Target, a four helix bundle protein from Roseisolibacter agri: MQPARRPSQPAVSFRDLRVWQEAIKLVVDVRPLCANLRQSRHWDLADQLRRAARSVHANLAEGWGRRTVRDRAKFYTESWSSLQEVETLLIEASTDDCTPAELLQPCIRRVHNTTRLLSAFRRATREKTESAEAEDGTAEDGTASNDEA

Starting minibinder: SEIEEKIKKAKEKLKDAQLELLRIARAAEEQGPKSPGAKERKRKFDRTVKEIRSLIKFLKDNSNSKKIKDIVEVAELMLKAAEED

A model of the two together, with the target as the first chain:
Amino acid sequence: MQPARRPSQPAVSFRDLRVWQEAIKLVVDVRPLCANLRQSRHWDLADQLRRAARSVHANLAEGWGRRTVRDRAKFYTESWSSLQEVETLLIEASTDDCTPAELLQPCIRRVHNTTRLLSAFRRATREKTESAEAEDGTAEDGTASNDEA
Amino acid sequence: SEIEEKIKKAKEKLKDAQLELLRIARAAEEQGPKSPGAKERKRKFDRTVKEIRSLIKFLKDNSNSKKIKDIVEVAELMLKAAEED
């Protein structure tokens, strides 16, 4: 029997991060939409959407591998920017005459959930940066732990 | 026709309003809920929400096409998500 509330296990890999797991599901969710966009000859929109969705999880993984909190925060901001780009592209797709709602709705829900998780994740990263700077008054480029989930 | 042109313009205005709502949400996330601009962002958010609702109503009242129904359903979902913060 495992405790329902055991959040203390540190993340070992970016694959343990809930936000990363959601970002992977976003890639899966956009595939049918991208296929529909290509069939409708919106090739540039489909390619941009595919690339933006991949960048969300790729930047999370890249940031997790960085040693400094500042470097990690930079990649997480790039992931945030990619997620905003996905939402922008979904809005553009939604107002084109060729895109069925049933292809867009799962993507929109996924973006909303990923945004919520990423916002919390970035907030936690900023709080660690601020705490480390306040504690010692030194630059925090090389000392922060990468073990939060 | 005149109504078809108004529908086309309403779709473009809807897209622009949805993008504006997204920009407001992004700024709120980056600046925080108690930043100096929060009051103005809230007013702009509320105005943009009202505009989106008005455009949705116009589209519903002036078209029964599946394409417009799809656009409206997506816009309503995005609005619900934006209002949940």
């Amino acid at each position: 029997m495992q405790p329902a509330r055991r959040p203390s296990q540190p993340a070992v890999s970016f694959r343990d991060l809930r936000v990363w797991q959601e970002a992977i599901k976003l890639v899966v969710d956009v595939r049918p939409l991208c296929a529909n966009l290509r069939q409708s000859r919106h090739w540039d929109l489909a390619d941009q959407l595919r690339r933006a969705a991949r960048s969300v999880h790729a930047n999370l993984a890249e940031g997790w591998g960085r040693r400094t909190v500042r470097d990690r925060a930079k990649f997480y901001t790039e992931s945030w920017s990619s997620l905003q780009e996905v939402e922008t592209l979904l809005i553009e797709a939604s107002t084109d005459d060729c895109t069925p709602a049933e292809l867009l709705q799962p993507c929109i829900r996924r973006v909303h959930n990923t945004t919520r998780l990423l916002s919390a994740f970035r907030r936690a990263t900023r709080e660690k940066t601020e705490s480390a700077e306040a504690e010692d008054g030194t630059a925090e480029d090389g000392t922060a732990s990468n073990d939060e989930a | 026709s005149e109504i078809e042109e108004k529908i086309k313009k309403a779709k473009e205005k809807l897209k622009d309003a949805q993008l504006e709502l997204l920009r407001i949400a992004r700024a709120a996330e980056e600046q925080g809920p108690k930043s100096p601009g929060a009051k103005e962002r809230k007013r702009k958010f509320d105005r943009t929400v009202k505009e989106i609702r008005s455009l949705i109503k116009f589209l519903k009242d002036n078209s029964n096409s599946k394409k417009i129904k799809d656009i409206v359903e997506v816009a309503e979902l995005m609005l619900k998500a934006a209002e949940e913060d």

All structures were computed models of the binder with its target, and all binding outcomes were predicted from them rather than measured.

## Step 1: Met78

Glutamine in place of Met78, in binder helix 3, greatly reduced predicted binding. Methionine had rested against target Leu90, Ile91 and Ile108, whereas the variant could not be placed reliably. A polar amide probably suited this hydrophobic patch poorly.

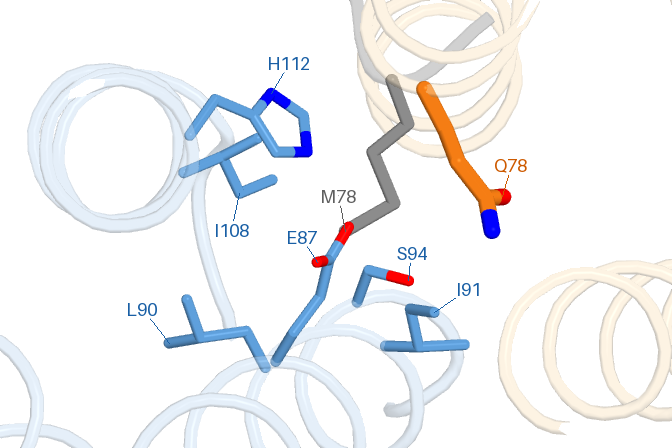
Glutamine (orange) in place of binder Met78 (gray), with target residues in blue, including Leu90, Ile91 and Ile108. Here and below, any dashes link polar atoms that lie close in one sampled model; only those that persist from model to model count as bonds in the text.

## Step 2: Asp70

With valine in place of Asp70 in binder helix 3, predicted binding fell sharply. Aspartate had touched target Pro100 and Ala101, near the like-charged Glu102. Valine met target Ala101 and Leu104 in a shifted pose that separated binder Leu19 and Ile71 from target Ile91 and Thr95, respectively. These losses may have outweighed any relief of charge repulsion.

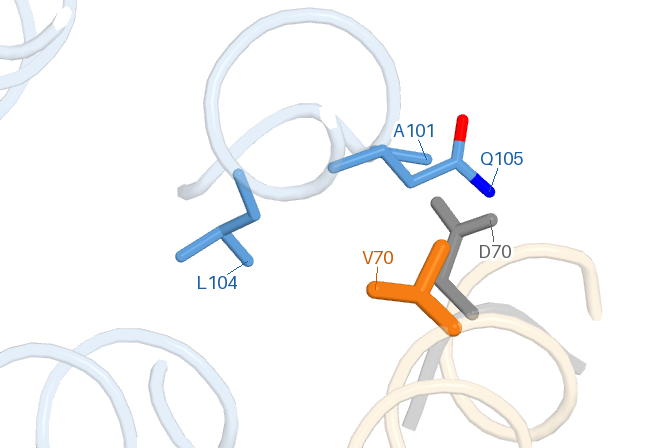
Valine in place of binder Asp70, with target Ala101 and Leu104 and the old binder superimposed on the new pose.

## Step 3: Leu77

Alanine in place of Leu77, in binder helix 3, reduced predicted binding. Leucine had spanned target Gln105, Ile108 and Arg109, while alanine only grazed Ile108. A methyl group was apparently too small to cover this surface.

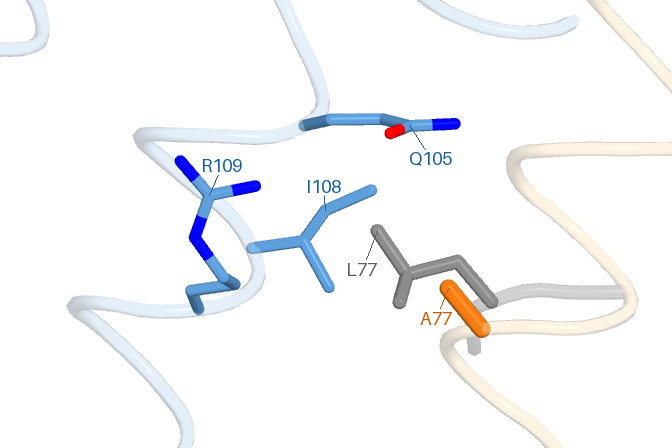
Alanine in place of binder Leu77, with target Gln105, Ile108 and Arg109.

## Step 4: Val74

Tryptophan in place of Val74, in binder helix 3, lowered predicted binding. Valine had sat among target Ser94, Ala101, Leu104 and Ile108. Tryptophan exchanged the target's Ala101 and Leu104 for Leu90, Ile91 and a hydrogen bond to Glu87. The binder shifted, however, and its Lys11 and Lys67 lost target Asp97, suggesting that the bulky ring fitted only at a cost elsewhere.

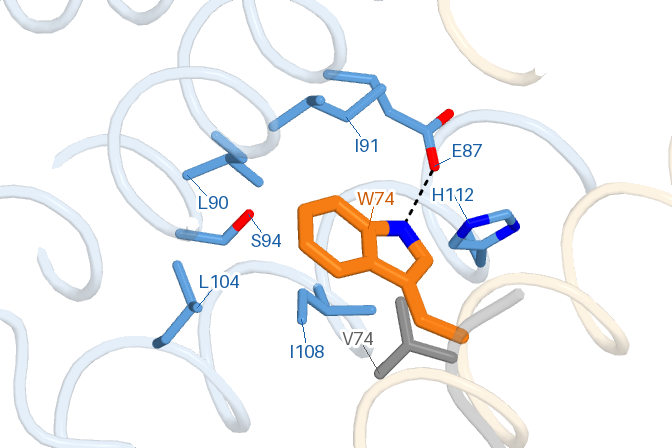
Tryptophan in place of binder Val74, with target Glu87, Leu90, Ile91 and Ile108 and the old binder superimposed on the new pose.

## Step 5: Leu22

Methionine in place of Leu22, in binder helix 1, improved predicted binding, and this variant replaced the starting design as the running best. The longer, flexible side chain kept leucine's contacts with target Glu87 and Thr88 and also reached Ile91. Polar contacts gained elsewhere may have contributed: binder Glu30 engaged target Trp80 and Arg122, and binder Asp85 formed a salt bridge with target Arg116.

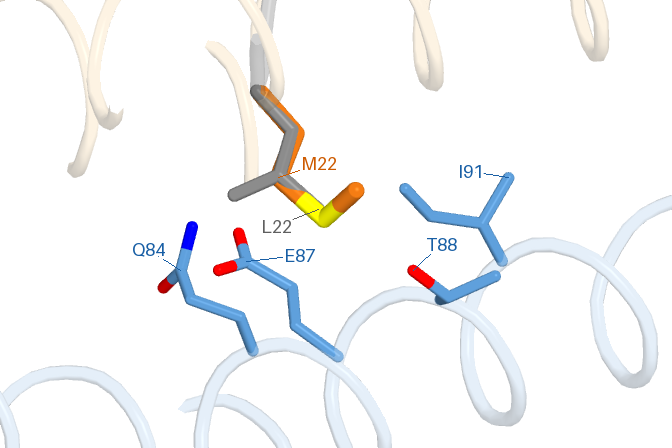
Methionine in place of binder Leu22, with target Glu87, Thr88 and Ile91.

## Step 6: Gln18

With isoleucine in place of Gln18 in binder helix 1, predicted binding dropped far below that of the running best. Both residues touched target Ile91, but binder Met22 lost its contact there. Isoleucine's branch near the backbone may have disturbed local packing, although the contacts hardly explained so large a loss.

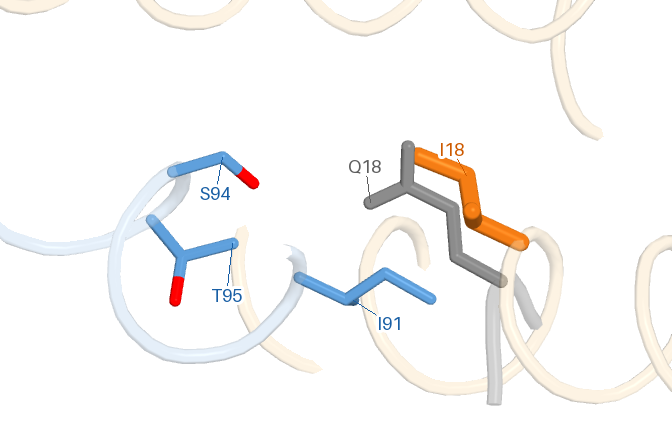
Isoleucine in place of binder Gln18, with target Ile91, Ser94 and Thr95.

## Step 7: Leu77

Lysine in place of binder Leu77 greatly reduced predicted binding. Of leucine's target partners, lysine kept Gln105 and lost Ile108 and Arg109. Together with the alanine result, this suggested a need for hydrophobic bulk, and target Arg109 may also have repelled the added positive charge.

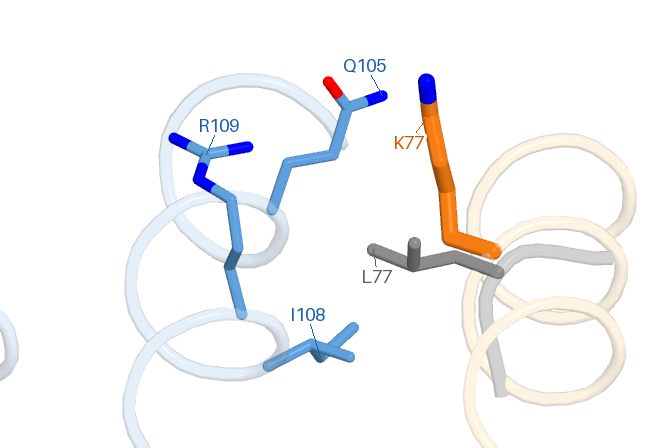
Lysine in place of binder Leu77, with target Gln105, Ile108 and Arg109.

## Step 8: Glu30

Lysine in place of Glu30, in binder helix 1, caused a large reduction in predicted binding. Glutamate had formed a hydrogen bond with target Trp80 and a salt bridge with target Arg122, while lysine found no stable partner. Both target side chains are hydrogen bond donors, which probably favored a carboxylate over a positively charged amine.

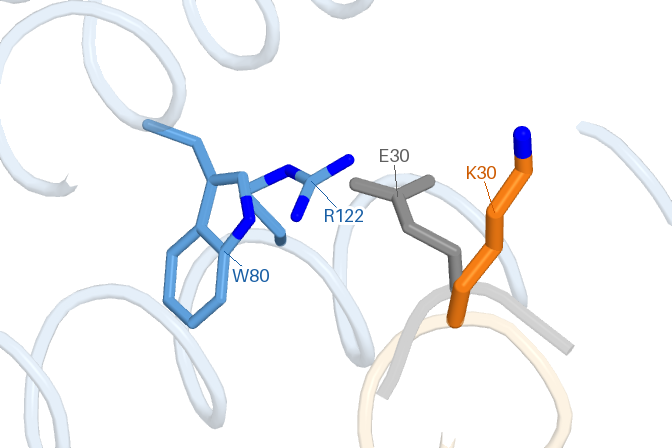
Lysine in place of binder Glu30, with target Trp80 and Arg122.

## Step 9: Asp70

With isoleucine in place of binder Asp70, predicted binding was greatly reduced. Aspartate had lain against target Pro100 and Ala101, but the variant gave no dependable binding arrangement. Like valine, isoleucine is hydrophobic and beta-branched, a combination that seemed ill suited to this junction of a target loop and helix.

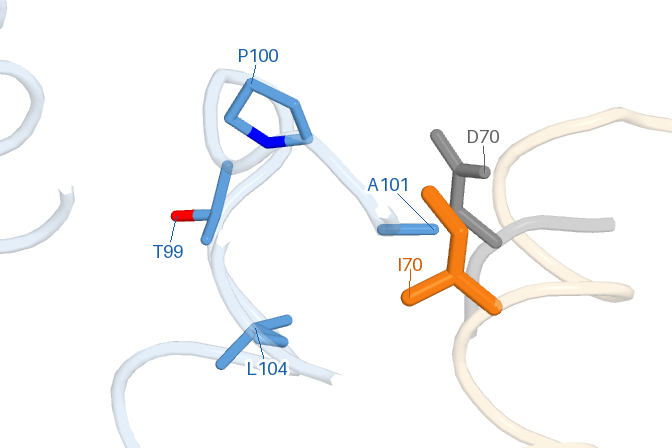
Isoleucine in place of binder Asp70, with target Pro100, Ala101 and Leu104.

## Step 10: Arg26

Tyrosine in place of Arg26, in binder helix 1, left predicted binding essentially unchanged. Arginine had contacted target Gln84. Tyrosine kept that contact, leaned against target Trp80 and formed hydrogen bonds with target Glu87 and Thr115. The added contacts brought no clear benefit, and the running best kept arginine.

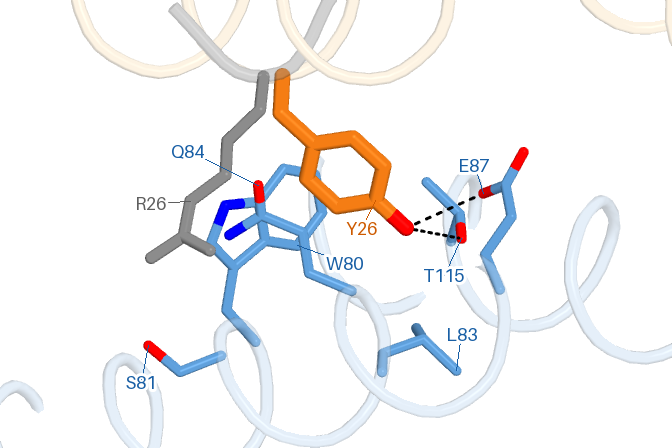
Tyrosine in place of binder Arg26, with target Trp80, Gln84, Glu87 and Thr115.

## Step 11: Lys11

Histidine in place of Lys11, in binder helix 1, sharply reduced predicted binding. In the running best, lysine only brushed target Thr95 and Cys98, yet its replacement left the binder's position uncertain. Those light contacts did not explain the result, although lysine's salt bridge to target Asp97 in the starting design suggested a role for its charge.

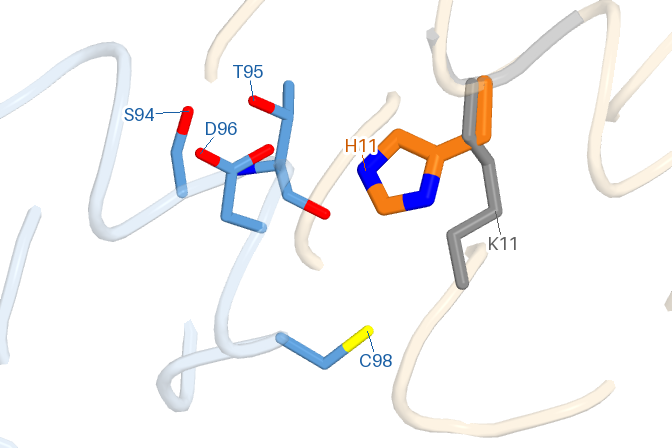
Histidine in place of binder Lys11, with target Thr95, Asp96 and Cys98 and the variant superimposed on the earlier pose.

## Step 12: Arg26

With glutamate in place of binder Arg26, predicted binding was reduced. Arginine's packing against target Gln84 gave way to marginal contact with Trp80 and Gln84, and binder Glu30 lost its hydrogen bond to target Trp80. Since neutral tyrosine had been tolerated, the likely cause was smaller size or negative charge near target Glu87.

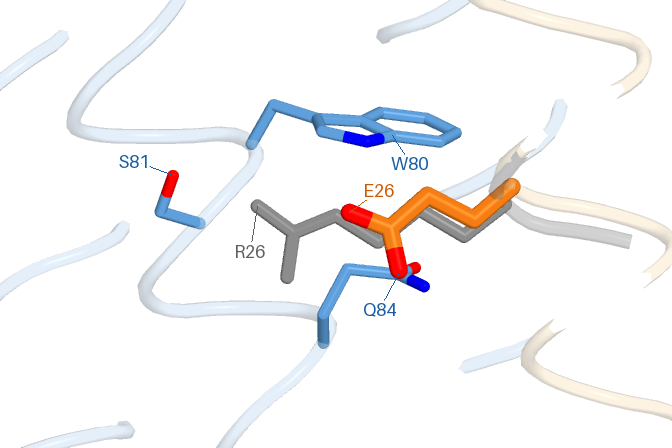
Glutamate in place of binder Arg26, with target Trp80, Ser81 and Gln84.

## Step 13: Gln18

Leucine in place of binder Gln18 improved predicted binding and joined Met22 in the running best. Like glutamine, it touched target Ile91, while binder Lys15 and Arg26 gained contacts with target Glu92 and Thr115, respectively. Given the isoleucine result, hydrophobicity alone was not enough. Leucine branches farther from the backbone and probably fitted both the helix and the target surface better.

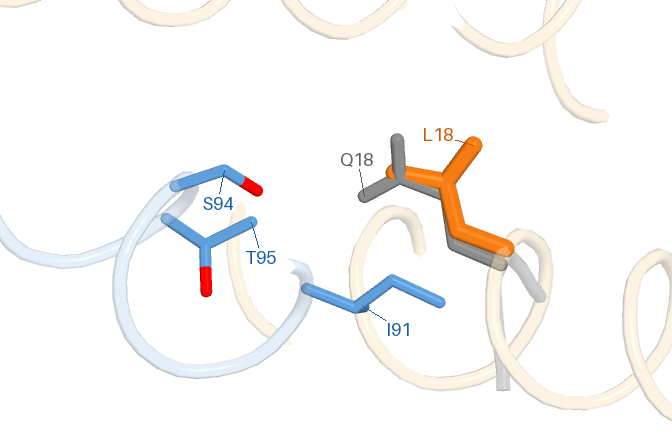
Leucine in place of binder Gln18, with target Ile91, Ser94 and Thr95.

## Step 14: Ile71

Glutamine in place of Ile71, in binder helix 3, led to a steep fall in predicted binding. Isoleucine had packed against target Thr95, whereas glutamine only skimmed the target from Ser94 to Asp97. Binder Lys15 and Asp70 also lost contacts, so the nonpolar side chain may have helped seat both helices.

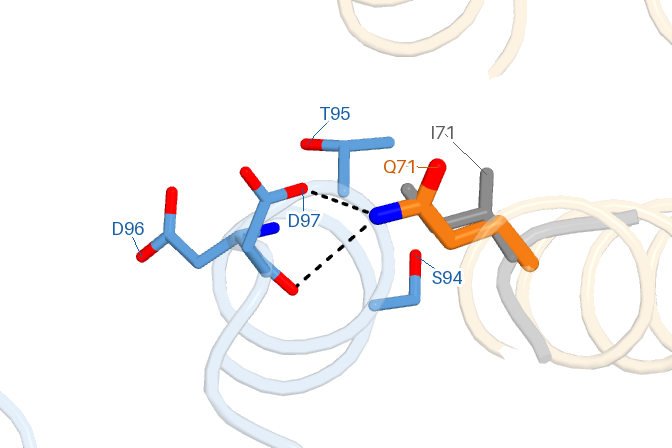
Glutamine in place of binder Ile71, with target Ser94, Thr95, Asp96 and Asp97.

## Step 15: Ala81

With leucine in place of Ala81 in binder helix 3, predicted binding improved, and the mutation was carried forward. Alanine had touched only target His112. Leucine also reached target Ile108, and binder Asp85 gained a hydrogen bond to target His112. The larger side chain probably extended the hydrophobic packing toward the end of the helix.

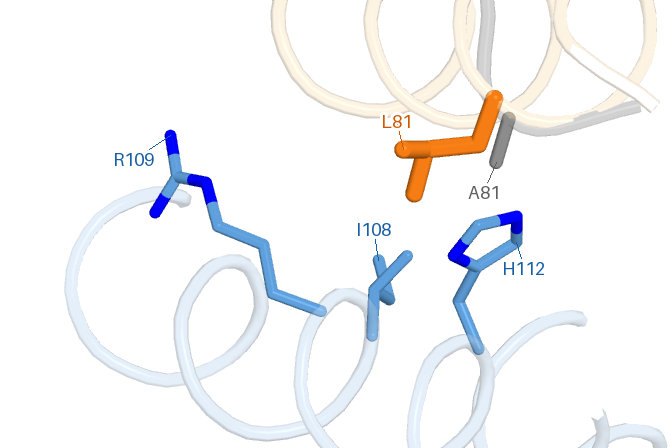
Leucine in place of binder Ala81, with target Ile108, Arg109 and His112.

## Step 16: Met78

Proline in place of binder Met78 reduced predicted binding. Methionine had bridged target Ile91 and Ile108. Proline scarcely reached the latter, and binder Leu81 lost its contact there too. As with glutamine, loss of hydrophobic coverage was a likely cause, and proline may also have distorted the helix.

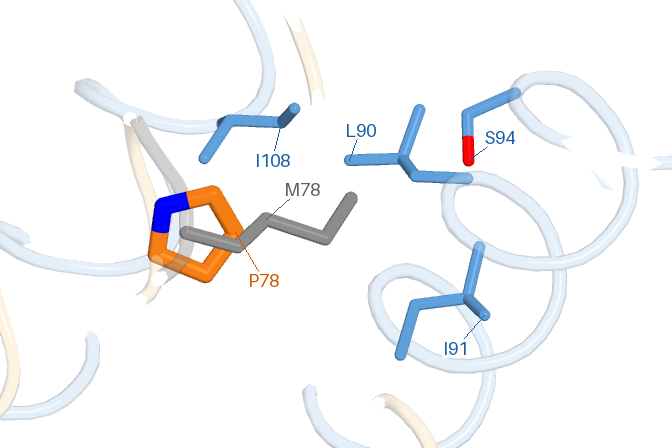
Proline in place of binder Met78, with target Leu90, Ile91 and Ile108.

## Step 17: Val74

Isoleucine in place of binder Val74 made no appreciable difference to predicted binding, so valine stayed. Isoleucine retained valine's contacts with target Ser94, Ala101 and Leu104 and added Gln105 and Ile108. Binder Leu81 meanwhile lost target Ile108, which may have offset the gain.

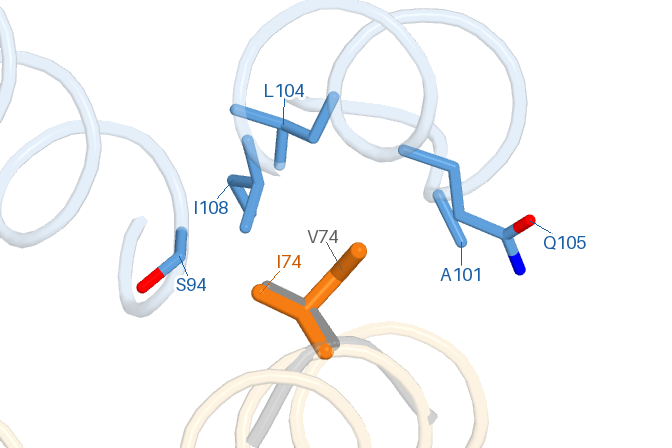
Isoleucine in place of binder Val74, with target Ser94, Ala101, Leu104, Gln105 and Ile108.

## Final design and target preferences

The best design overall carried leucine in place of Gln18, methionine in place of Leu22 and leucine in place of Ala81. Its predicted binding was greatly improved over the start, and its interface was modeled with confidence.

Final minibinder: SEIEEKIKKAKEKLKDALLELMRIARAAEEQGPKSPGAKERKRKFDRTVKEIRSLIKFLKDNSNSKKIKDIVEVAELMLKLAEED

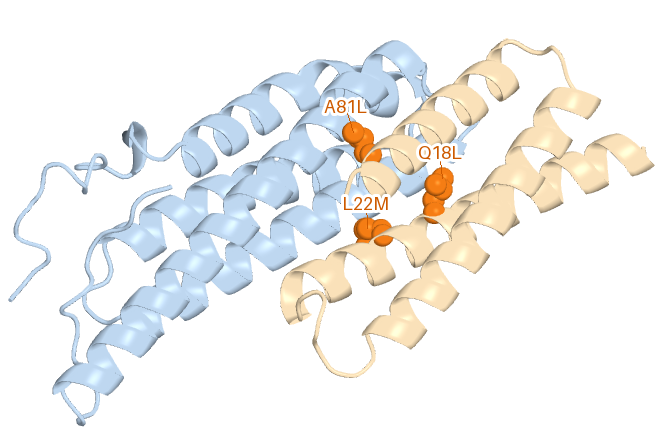
The final complex, with the target in pale blue, the binder in pale orange and side chains that differ from the start as orange spheres.

The predictions favored hydrophobic coverage of target Ile91 and Ile108 from two binder helices: Leu18, Leu19 and Met22 on helix 1, and Leu77, Met78 and Leu81 on helix 3. Beside this core, they favored isoleucine at binder position 71, against target Thr95, and valine or isoleucine at position 74.

Around the edge, the preferred binder residues were charged: Lys11 near target Asp97, Glu30 opposite target Arg122, and Asp70 beside target Pro100 and Ala101. Binder position 26 accepted arginine or tyrosine, both large and able to form hydrogen bonds.

Within the binder's nonpolar face, the predictions disfavored polar residues at positions 71, 77 and 78, alanine at 77, proline at 78 and tryptophan at 74. They also disfavored beta-branched residues at binder positions 18 and 70, charge reversal at 26 and 30, and histidine at 11.